The target is a TetR/AcrR family transcriptional regulator from Coprobacillaceae.

Target sequence: MSNKDIILKNANDLICIYGFNEVTVKMICEKSNISRKAFYNFYHDKYEILEEILIRDFVNEVDDLFDKFGRIELNRSIILEALYQRIYDNGKFYRKMIKTDTEYIFEKYLLKYMIELIKKY

Starting nanobody (VHH), numbered sequentially along the chain: QVQLQESGGGLVQAGGSLRLSCVASGRTSGLSIMVWFRQAPGKERKFVAAIGLISSQLAESVKGRFTISRDNAKNTVHLQMNSLKPEDTAVYYCHSLERYNRIDYWGKGTQVTVSS

The predicted pose of the binder on its target:
Amino acid sequence: MSNKDIILKNANDLICIYGFNEVTVKMICEKSNISRKAFYNFYHDKYEILEEILIRDFVNEVDDLFDKFGRIELNRSIILEALYQRIYDNGKFYRKMIKTDTEYIFEKYLLKYMIELIKKY
Amino acid sequence: QVQLQESGGGLVQAGGSLRLSCVASGRTSGLSIMVWFRQAPGKERKFVAAIGLISSQLAESVKGRFTISRDNAKNTVHLQMNSLKPEDTAVYYCHSLERYNRIDYWGKGTQVTVSS
Repeated sequence: MSNKDIILKNANDLICIYGFNEVTVKMICEKSNISRKAFYNFYHDKYEILEEILIRDFVNEVDDLFDKFGRIELNRSIILEALYQRIYDNGKFYRKMIKTDTEYIFEKYLLKYMIELIKKY
Repeated sequence: QVQLQESGGGLVQAGGSLRLSCVASGRTSGLSIMVWFRQAPGKERKFVAAIGLISSQLAESVKGRFTISRDNAKNTVHLQMNSLKPEDTAVYYCHSLERYNRIDYWGKGTQVTVSS
């Protein structure tokens, strides 16, 4: 597990507890036992982390399905079920994000990556 | 930590039927989508069918002849193969992706031979 992955996991966990708006880079660094300099080697800010969580859970999930199964022409329902199960596995995070997304940042990024997936496949 | 075991293969005449089973054992909580592939000698592995918890898909070449079903209480997936053709002759593999650790699991395969 890379340092980048550890930071991402700790940010996900903090967001589950406090909500995205209340989580700071300082909190993430303290939980990850890293300096701010080390954090900025991986991420510009917490918004990039939110995008990376969405990329992990949606974009990478679909890419992995097509890569792992090769020439399968998976239909939409199988792909949507896989995405649903990924959301369910990180359900505390997504429920917290929906409840606290007062600035529509989460919704905006989610839509961005779902559109990109539809265009790619 | 997960084992997949296929069974139900064998020799059958064209027009006949076979029922394949794939039993998952071990730490199966992370398995969600189960897939059947088949591989004829000298050919690429080809998709046959997939089943999730609520959805399923069959390859076009087997629609109307095969059905896929799942018994979650027994961690078993079944592939019912009817109206078998010599072209269905292959080793049939059960496959799944464990979603927590992203580990691929494959069975050892079961031979299906359809004679004319």

Every structure and binding outcome here is computed from models of the complex, and none is measured.

## Variant 1: p.Ala50Tyr

Ala50, in the binder's CDR2, only grazes target Ile78. The p.Ala50Tyr variant is predicted to bind less tightly than the starting design, which remains the template, the best design so far and the one each change is made on. No reliable pose emerges, so the reason is uncertain, but a phenol ring may not fit where a methyl group does.

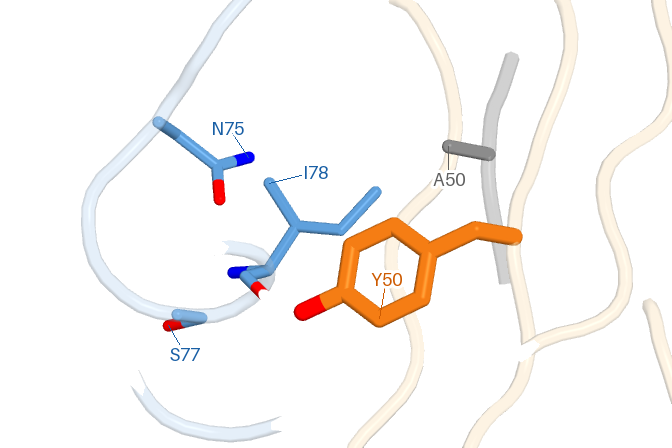
The p.Ala50Tyr change, with the old side chain in gray, the new one in orange, and target Asn75, Ser77 and Ile78 in blue. Only one of the repeated predictions is pictured each time, with dashes for its possible hydrogen bonds; the text follows the consensus of the predictions, so the two can differ.

## Variant 2: p.Leu31Arg

In CDR1, Leu31 has no consistent contact with the target. With p.Leu31Arg installed, the nanobody is expected to be a better binder, and it becomes the template. Arg31 lies against target Gln85 and Tyr88 and forms a backbone hydrogen bond with Gln85. Elsewhere, binder His95 gains a hydrogen bond to target Lys68, and binder Arg99 a salt bridge to target Glu61. A long, polar side chain probably suits this stretch of helix better than leucine.

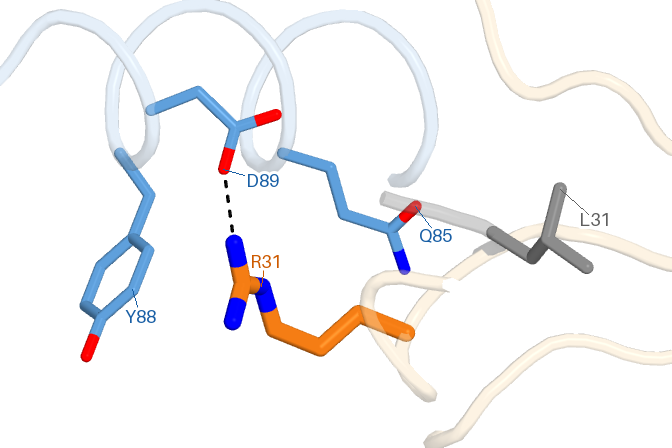
The p.Leu31Arg change beside target Gln85, Tyr88 and Asp89, with the old binder superposed on the new pose.

## Variant 3: p.Ser56Tyr

Ser56 of CDR2 brushes target Asn75 and Ile78. Following p.Ser56Tyr, predicted binding is essentially unaltered, and the template keeps serine. The tyrosine makes the same glancing contacts, which suggests that there is room for a ring here but little for it to grip.

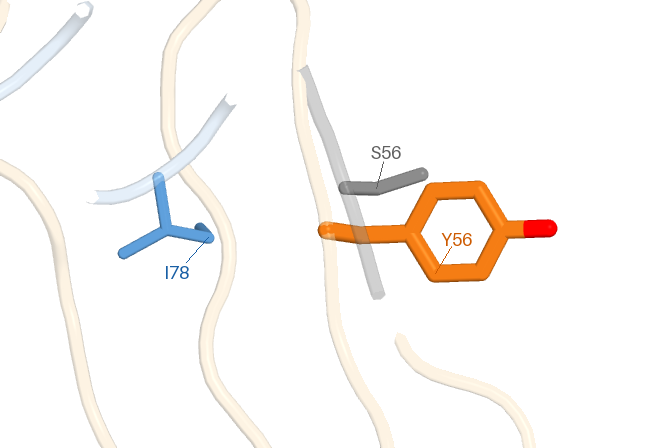
The p.Ser56Tyr change beside target Ile78.

## Variant 4: p.Gln57Tyr

Gln57 of CDR2 rests on Leu74 and Asn75 in a target loop and hydrogen-bonds to that loop's backbone at Glu73 and Asn75. The modelled complex with the p.Gln57Tyr variant is weaker than the template's, so Gln57 stays. Tyr57 retains only the packing against Asn75, and binder Ser55, His95 and Leu97 also lose contacts. An amide pairs well with exposed backbone, and the rigid ring apparently cannot reproduce that geometry.

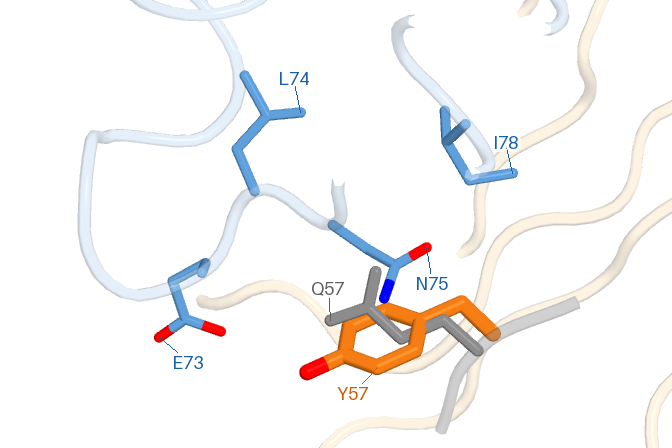
The p.Gln57Tyr change with target Glu73, Leu74, Asn75 and Ile78.

## Variant 5: p.Ser55Trp

Ser55 of CDR2 sits against target Ser77 and hydrogen-bonds to target Glu81 through both backbone and side chain. With p.Ser55Trp installed, the nanobody is predicted to be a poorer binder, and the change is dropped. The variant cannot be placed on the target with confidence. Tryptophan removes the hydroxyl and is plausibly too bulky to sit so close to the helix.

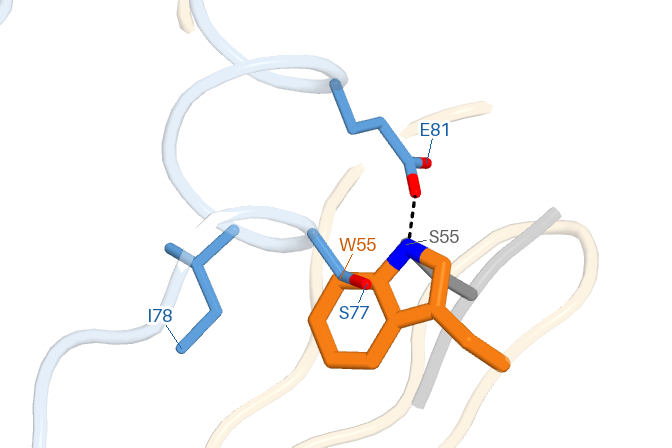
The p.Ser55Trp change with target Ser77, Ile78 and Glu81.

## Variant 6: p.Arg99Asn

In this template, Arg99 of CDR3 forms salt bridges with target Glu61 and Asp64 but also lies near the positive charge of target Lys68. Following p.Arg99Asn, computed binding is about the same, and arginine is retained. Asn99 only skims target Lys68 and Arg86. Relief of the repulsion may offset the lost salt bridges.

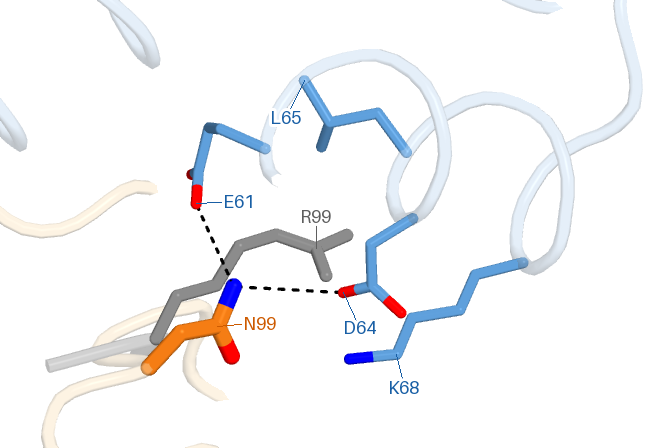
The p.Arg99Asn change with target Glu61, Asp64, Leu65 and Lys68.

## Variant 7: p.Ile33Arg

Ile33 of CDR1 nestles against target Ile78, Glu81 and Ala82. The p.Ile33Arg variant is predicted to bind far less tightly than the template and is set aside. There is no dependable pose to inspect. Despite the nearby glutamate, this patch is largely nonpolar, and burying a long, charged side chain there is probably costly.

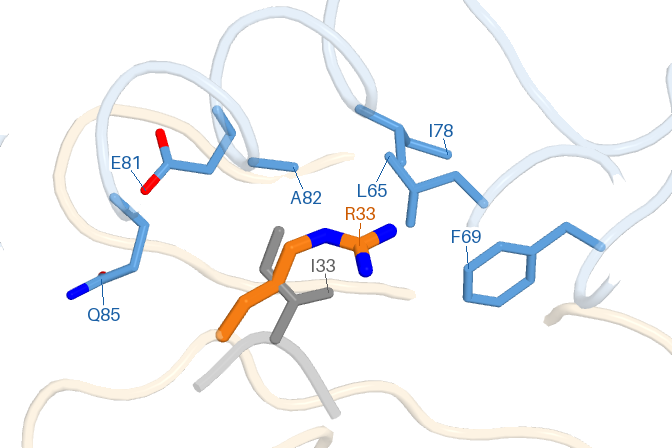
The p.Ile33Arg change among target Leu65, Phe69, Ile78, Glu81, Ala82 and Gln85.

## Variant 8: p.Ser56Leu

Binder Ser56 still makes only marginal contact with target Asn75 and Ile78. With p.Ser56Leu installed, the nanobody is expected to be a roughly equivalent binder, so the template stands. Leu56 makes a backbone hydrogen bond to Asn75, which needs no particular side chain. Like tyrosine, leucine seems to find nothing useful to lean on.

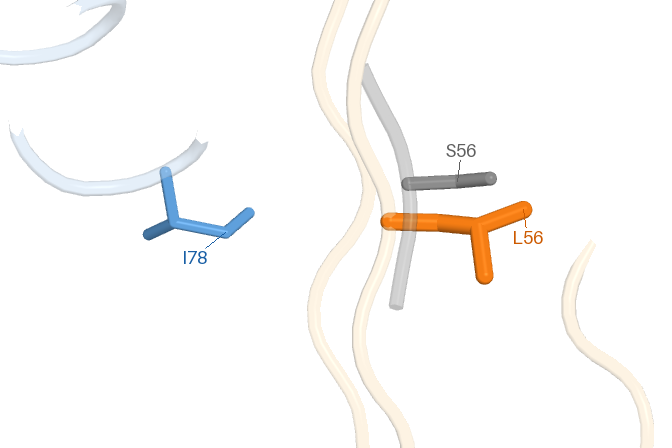
The p.Ser56Leu change beside target Ile78.

## Variant 9: p.Leu97Tyr

Leu97 of CDR3 makes hydrophobic contact with target Leu65 and Phe69. Following p.Leu97Tyr, predicted binding is enhanced, and Tyr97 joins Arg31 in the template. The tyrosine keeps those contacts, extends to target Asp64 and Lys68, and hydrogen-bonds to Asp64. Binder Ile33 meanwhile trades target Glu81 and Ala82 for Phe69, and binder Ser56 gains a backbone hydrogen bond to target Asn75. A ring with a polar tip probably suits this nonpolar patch with its charged rim.

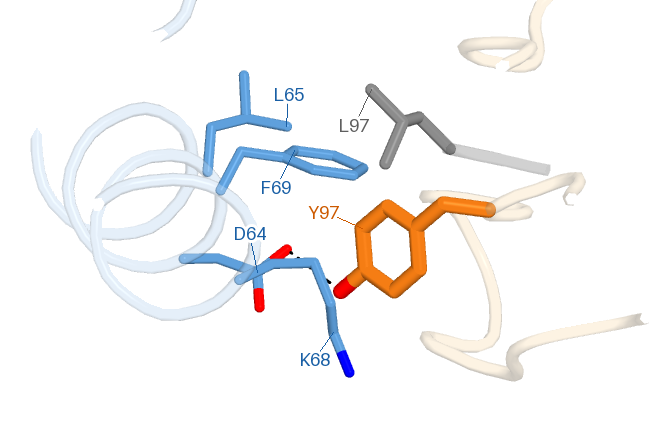
The p.Leu97Tyr change with target Asp64, Leu65, Lys68 and Phe69.

## Variant 10: p.Tyr97Phe

Binder Tyr97 now covers target Asp64, Leu65, Lys68 and Phe69 and hydrogen-bonds to Asp64; p.Tyr97Phe removes only its hydroxyl. The variant is computed to bind far less tightly than the template, and tyrosine stays. The hydroxyl appears to matter, perhaps because a bare ring edge sits poorly against the charged rim. With no trustworthy pose, the size of the loss goes unexplained.

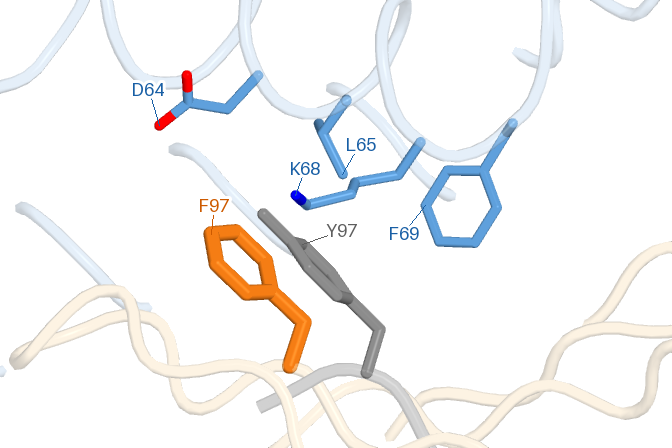
The p.Tyr97Phe change with target Asp64, Leu65, Lys68 and Phe69.

## Variant 11: p.Tyr97His

The p.Tyr97His change puts a smaller polar ring where binder Tyr97 spans target Asp64, Leu65, Lys68 and Phe69. With it installed, the nanobody is predicted to be an inferior binder, and the template is unchanged. His97 hydrogen-bonds to target Glu61 and Lys68 and still touches Leu65, but loses Asp64 and Phe69. Taken with leucine and phenylalanine, this suggests that the position needs both reach and polarity.

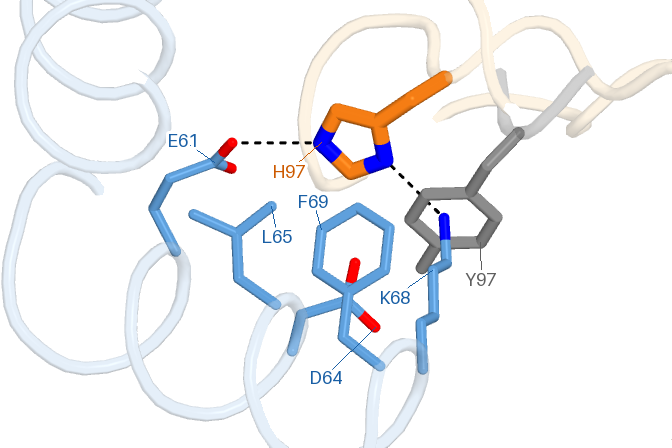
The p.Tyr97His change with target Glu61, Asp64, Leu65, Lys68 and Phe69.

## Variant 12: p.Gly52Gln

Gly52 of CDR2 scarcely reaches target Ile78 and Glu81. Following p.Gly52Gln, modelled binding is stronger, and the change is carried forward with Arg31 and Tyr97. Gln52 hydrogen-bonds to the backbone of Ile78 and lies along Glu81. Binder Phe37 also gains contact with target Ile72, and binder Tyr100 a hydrogen bond to the backbone of target Gln85. Glutamine likely fills a gap that glycine leaves open while finding a partner for its amide.

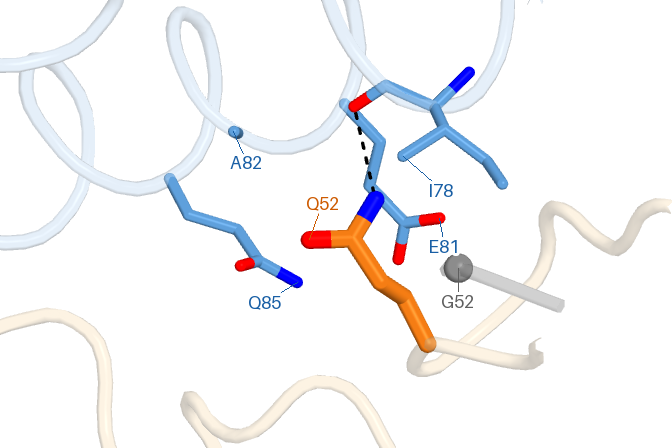
The p.Gly52Gln change with target Ile78, Glu81, Ala82 and Gln85.

## Variant 13: p.Arg102Ile

Arg102 of CDR3 leans on target Asp64 and forms a salt bridge with it. The complex with the p.Arg102Ile variant is predicted to be far weaker than the template's, so arginine stays. Ile102 makes no lasting target contact, and binder Arg99 loses its packing against target Leu65 and Ala82. The cause could be the missing salt bridge or isoleucine itself, whose branched, hydrophobic side chain may disturb the loop; this variant alone cannot tell them apart.

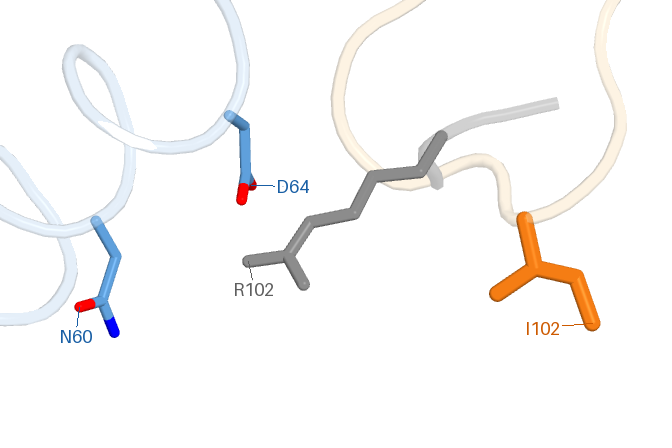
The p.Arg102Ile change with target Asn60 and Asp64.

## Variant 14: p.Asp104Arg

Asp104 of CDR3 forms a salt bridge with target Lys68. With p.Asp104Arg reversing the charge, the nanobody is expected to be a comparable binder, and the template keeps aspartate. Arg104 runs alongside Lys68 and hydrogen-bonds to its backbone. Binder Tyr97 also recovers its hydrogen bond to target Asp64, which has lapsed in the current template. These gains may balance the lost ion pair.

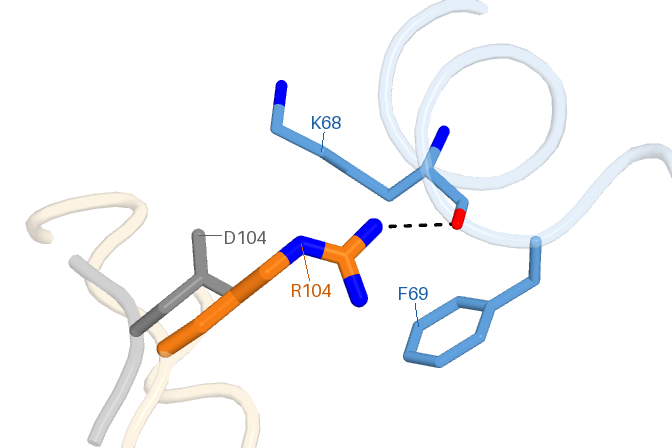
The p.Asp104Arg change with target Lys68 and Phe69.

## Variant 15: p.Ser55Gly

Binder Ser55 now fits against target Ser77, Ile78 and Glu81, still holding Glu81 by backbone and hydroxyl. Following p.Ser55Gly, predicted binding is reduced, and serine is kept. Gly55 preserves the backbone hydrogen bond but loses the packing and the side-chain bond. Since tryptophan also fares worse, the site seems to call for a small side chain that can donate a hydrogen bond.

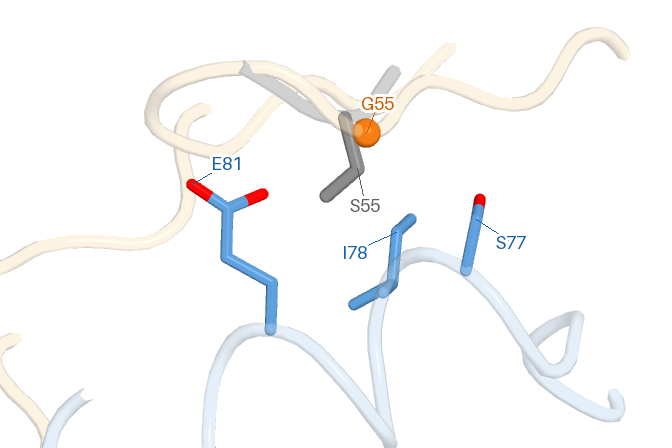
The p.Ser55Gly change with target Ser77, Ile78 and Glu81.

## Variant 16: p.Arg99Tyr

Binder Arg99 now lies across target Leu65 and Ala82, pairs with target Glu61, and hydrogen-bonds to target Gln85 and the Ala82 backbone. The p.Arg99Tyr variant is computed to bind less tightly than the template and is not adopted. Tyr99 keeps the nonpolar contacts but none of the polar ones, which probably accounts for the loss. Asparagine is tolerated in an earlier template, where arginine sits differently and may contribute less.

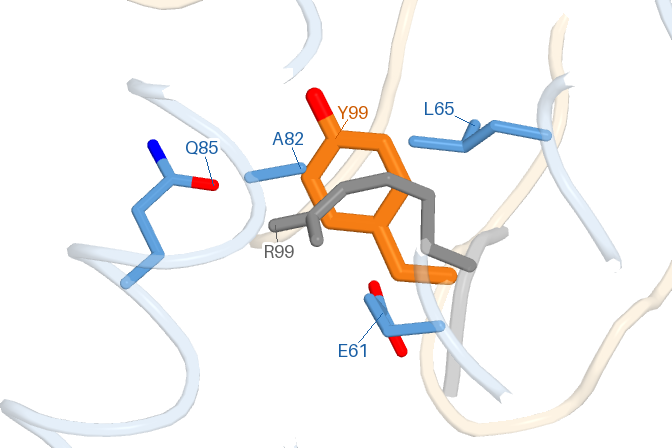
The p.Arg99Tyr change with target Glu61, Leu65, Ala82 and Gln85.

## Variant 17: p.Arg102Ser

The p.Arg102Ser change replaces binder Arg102, the salt-bridge partner of target Asp64, with a small polar residue. With it installed, the nanobody is predicted to bind about equally well, and the template stands. Like isoleucine, Ser102 has no stable contact with the target. The salt bridge therefore looks dispensable, and the penalty for isoleucine more likely reflects its shape or hydrophobicity within CDR3.

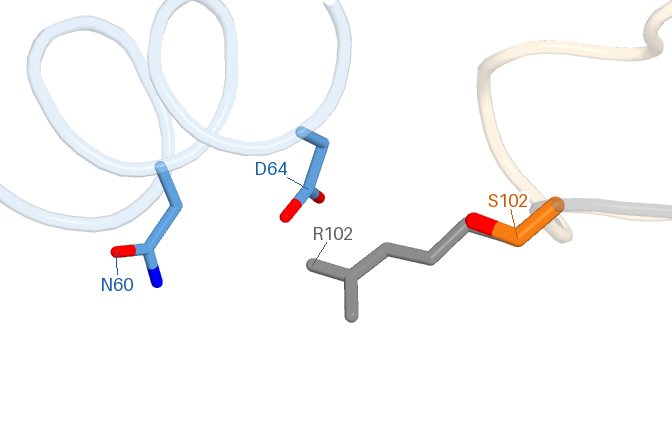
The p.Arg102Ser change with target Asn60 and Asp64.

## Variant 18: p.Ser56Gly

Binder Ser56 now makes a backbone hydrogen bond to target Asn75. Following p.Ser56Gly, modelled binding is effectively unchanged, and serine remains. Gly56 makes the same bond. Together with tyrosine and leucine, this implies that the side chain here matters little.

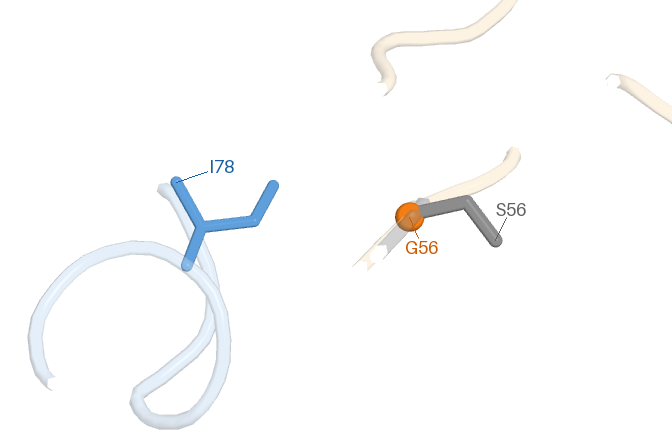
The p.Ser56Gly change beside target Ile78.

## Variant 19: p.Asp104Asn

Binder Asp104 pairs with target Lys68, and p.Asp104Asn removes its charge while preserving its shape. The variant is predicted to bind about as tightly as the template, which is retained. Asn104 hydrogen-bonds to Lys68, as does binder His95, so neutral partners can apparently stand in for the salt bridge.

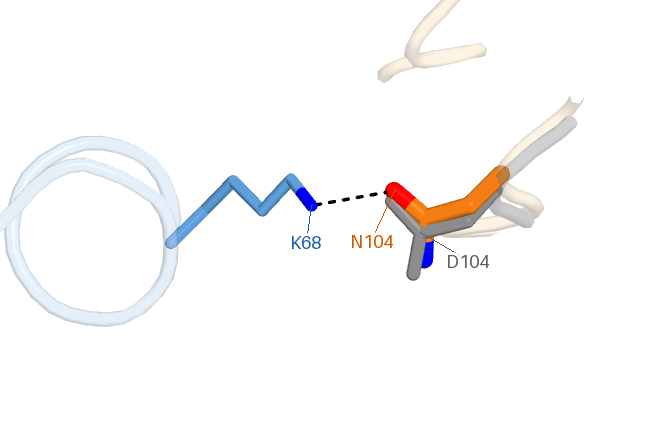
The p.Asp104Asn change beside target Lys68.

## The final design

The best design overall is p.Leu31Arg/p.Gly52Gln/p.Leu97Tyr. It is predicted to bind far better than the starting nanobody, though confidence in its modelled interface is only moderate.

Final sequence: QVQLQESGGGLVQAGGSLRLSCVASGRTSGRSIMVWFRQAPGKERKFVAAIQLISSQLAESVKGRFTISRDNAKNTVHLQMNSLKPEDTAVYYCHSYERYNRIDYWGKGTQVTVSS

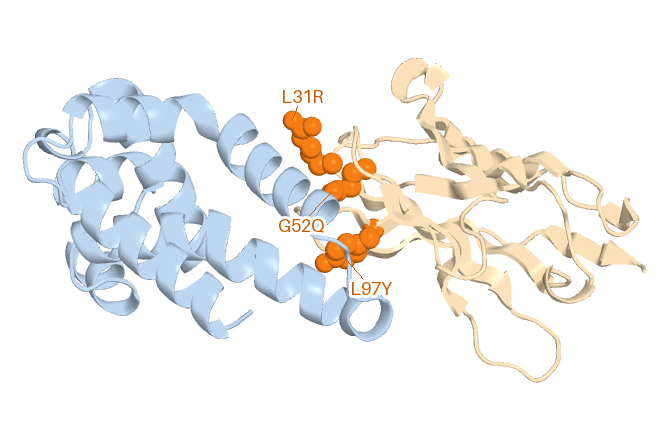
The whole final complex, with the target in pale blue, the binder in pale orange, and the side chains of p.Leu31Arg/p.Gly52Gln/p.Leu97Tyr as orange spheres.

## What this target wants from a binder

The predictions favor nonpolar contact flanked by well-placed polar groups. Binder Ile33 and Val35 cover target Phe69, while framework Phe37 and Phe47 cover target Ile72, though of these only position 33 is tested. Tyrosine is preferred at binder position 97, against target Lys68 and Phe69. Both its reach and its hydroxyl seem to count, even though its hydrogen bond to target Asp64 comes and goes.

In CDR2, the models favor holding target Glu81 with the backbone of binder residues 53 to 55 and a serine hydroxyl at 55, while glutamines at 52 and 57 bond to the target's backbone. In the other loops they favor long, basic side chains at binder positions 31 and 99. Arg31 ends up against target Gln85 and paired with Asp89, and Arg99 links target Glu61, Ala82 and Gln85, although its value appears to depend on the template. Binder Tyr100, also untested, adds contacts with target Gln85, Arg86 and Asp89.

The predictions argue against bulky rings at binder positions 50 and 55, glycine at 55, arginine at 33, tyrosine at 57 or 99, phenylalanine or histidine at 97, and isoleucine at 102. Positions 56 and 104 tolerate every change tried, and 102 accepts serine, so a salt bridge seen in a model need not be essential to predicted affinity.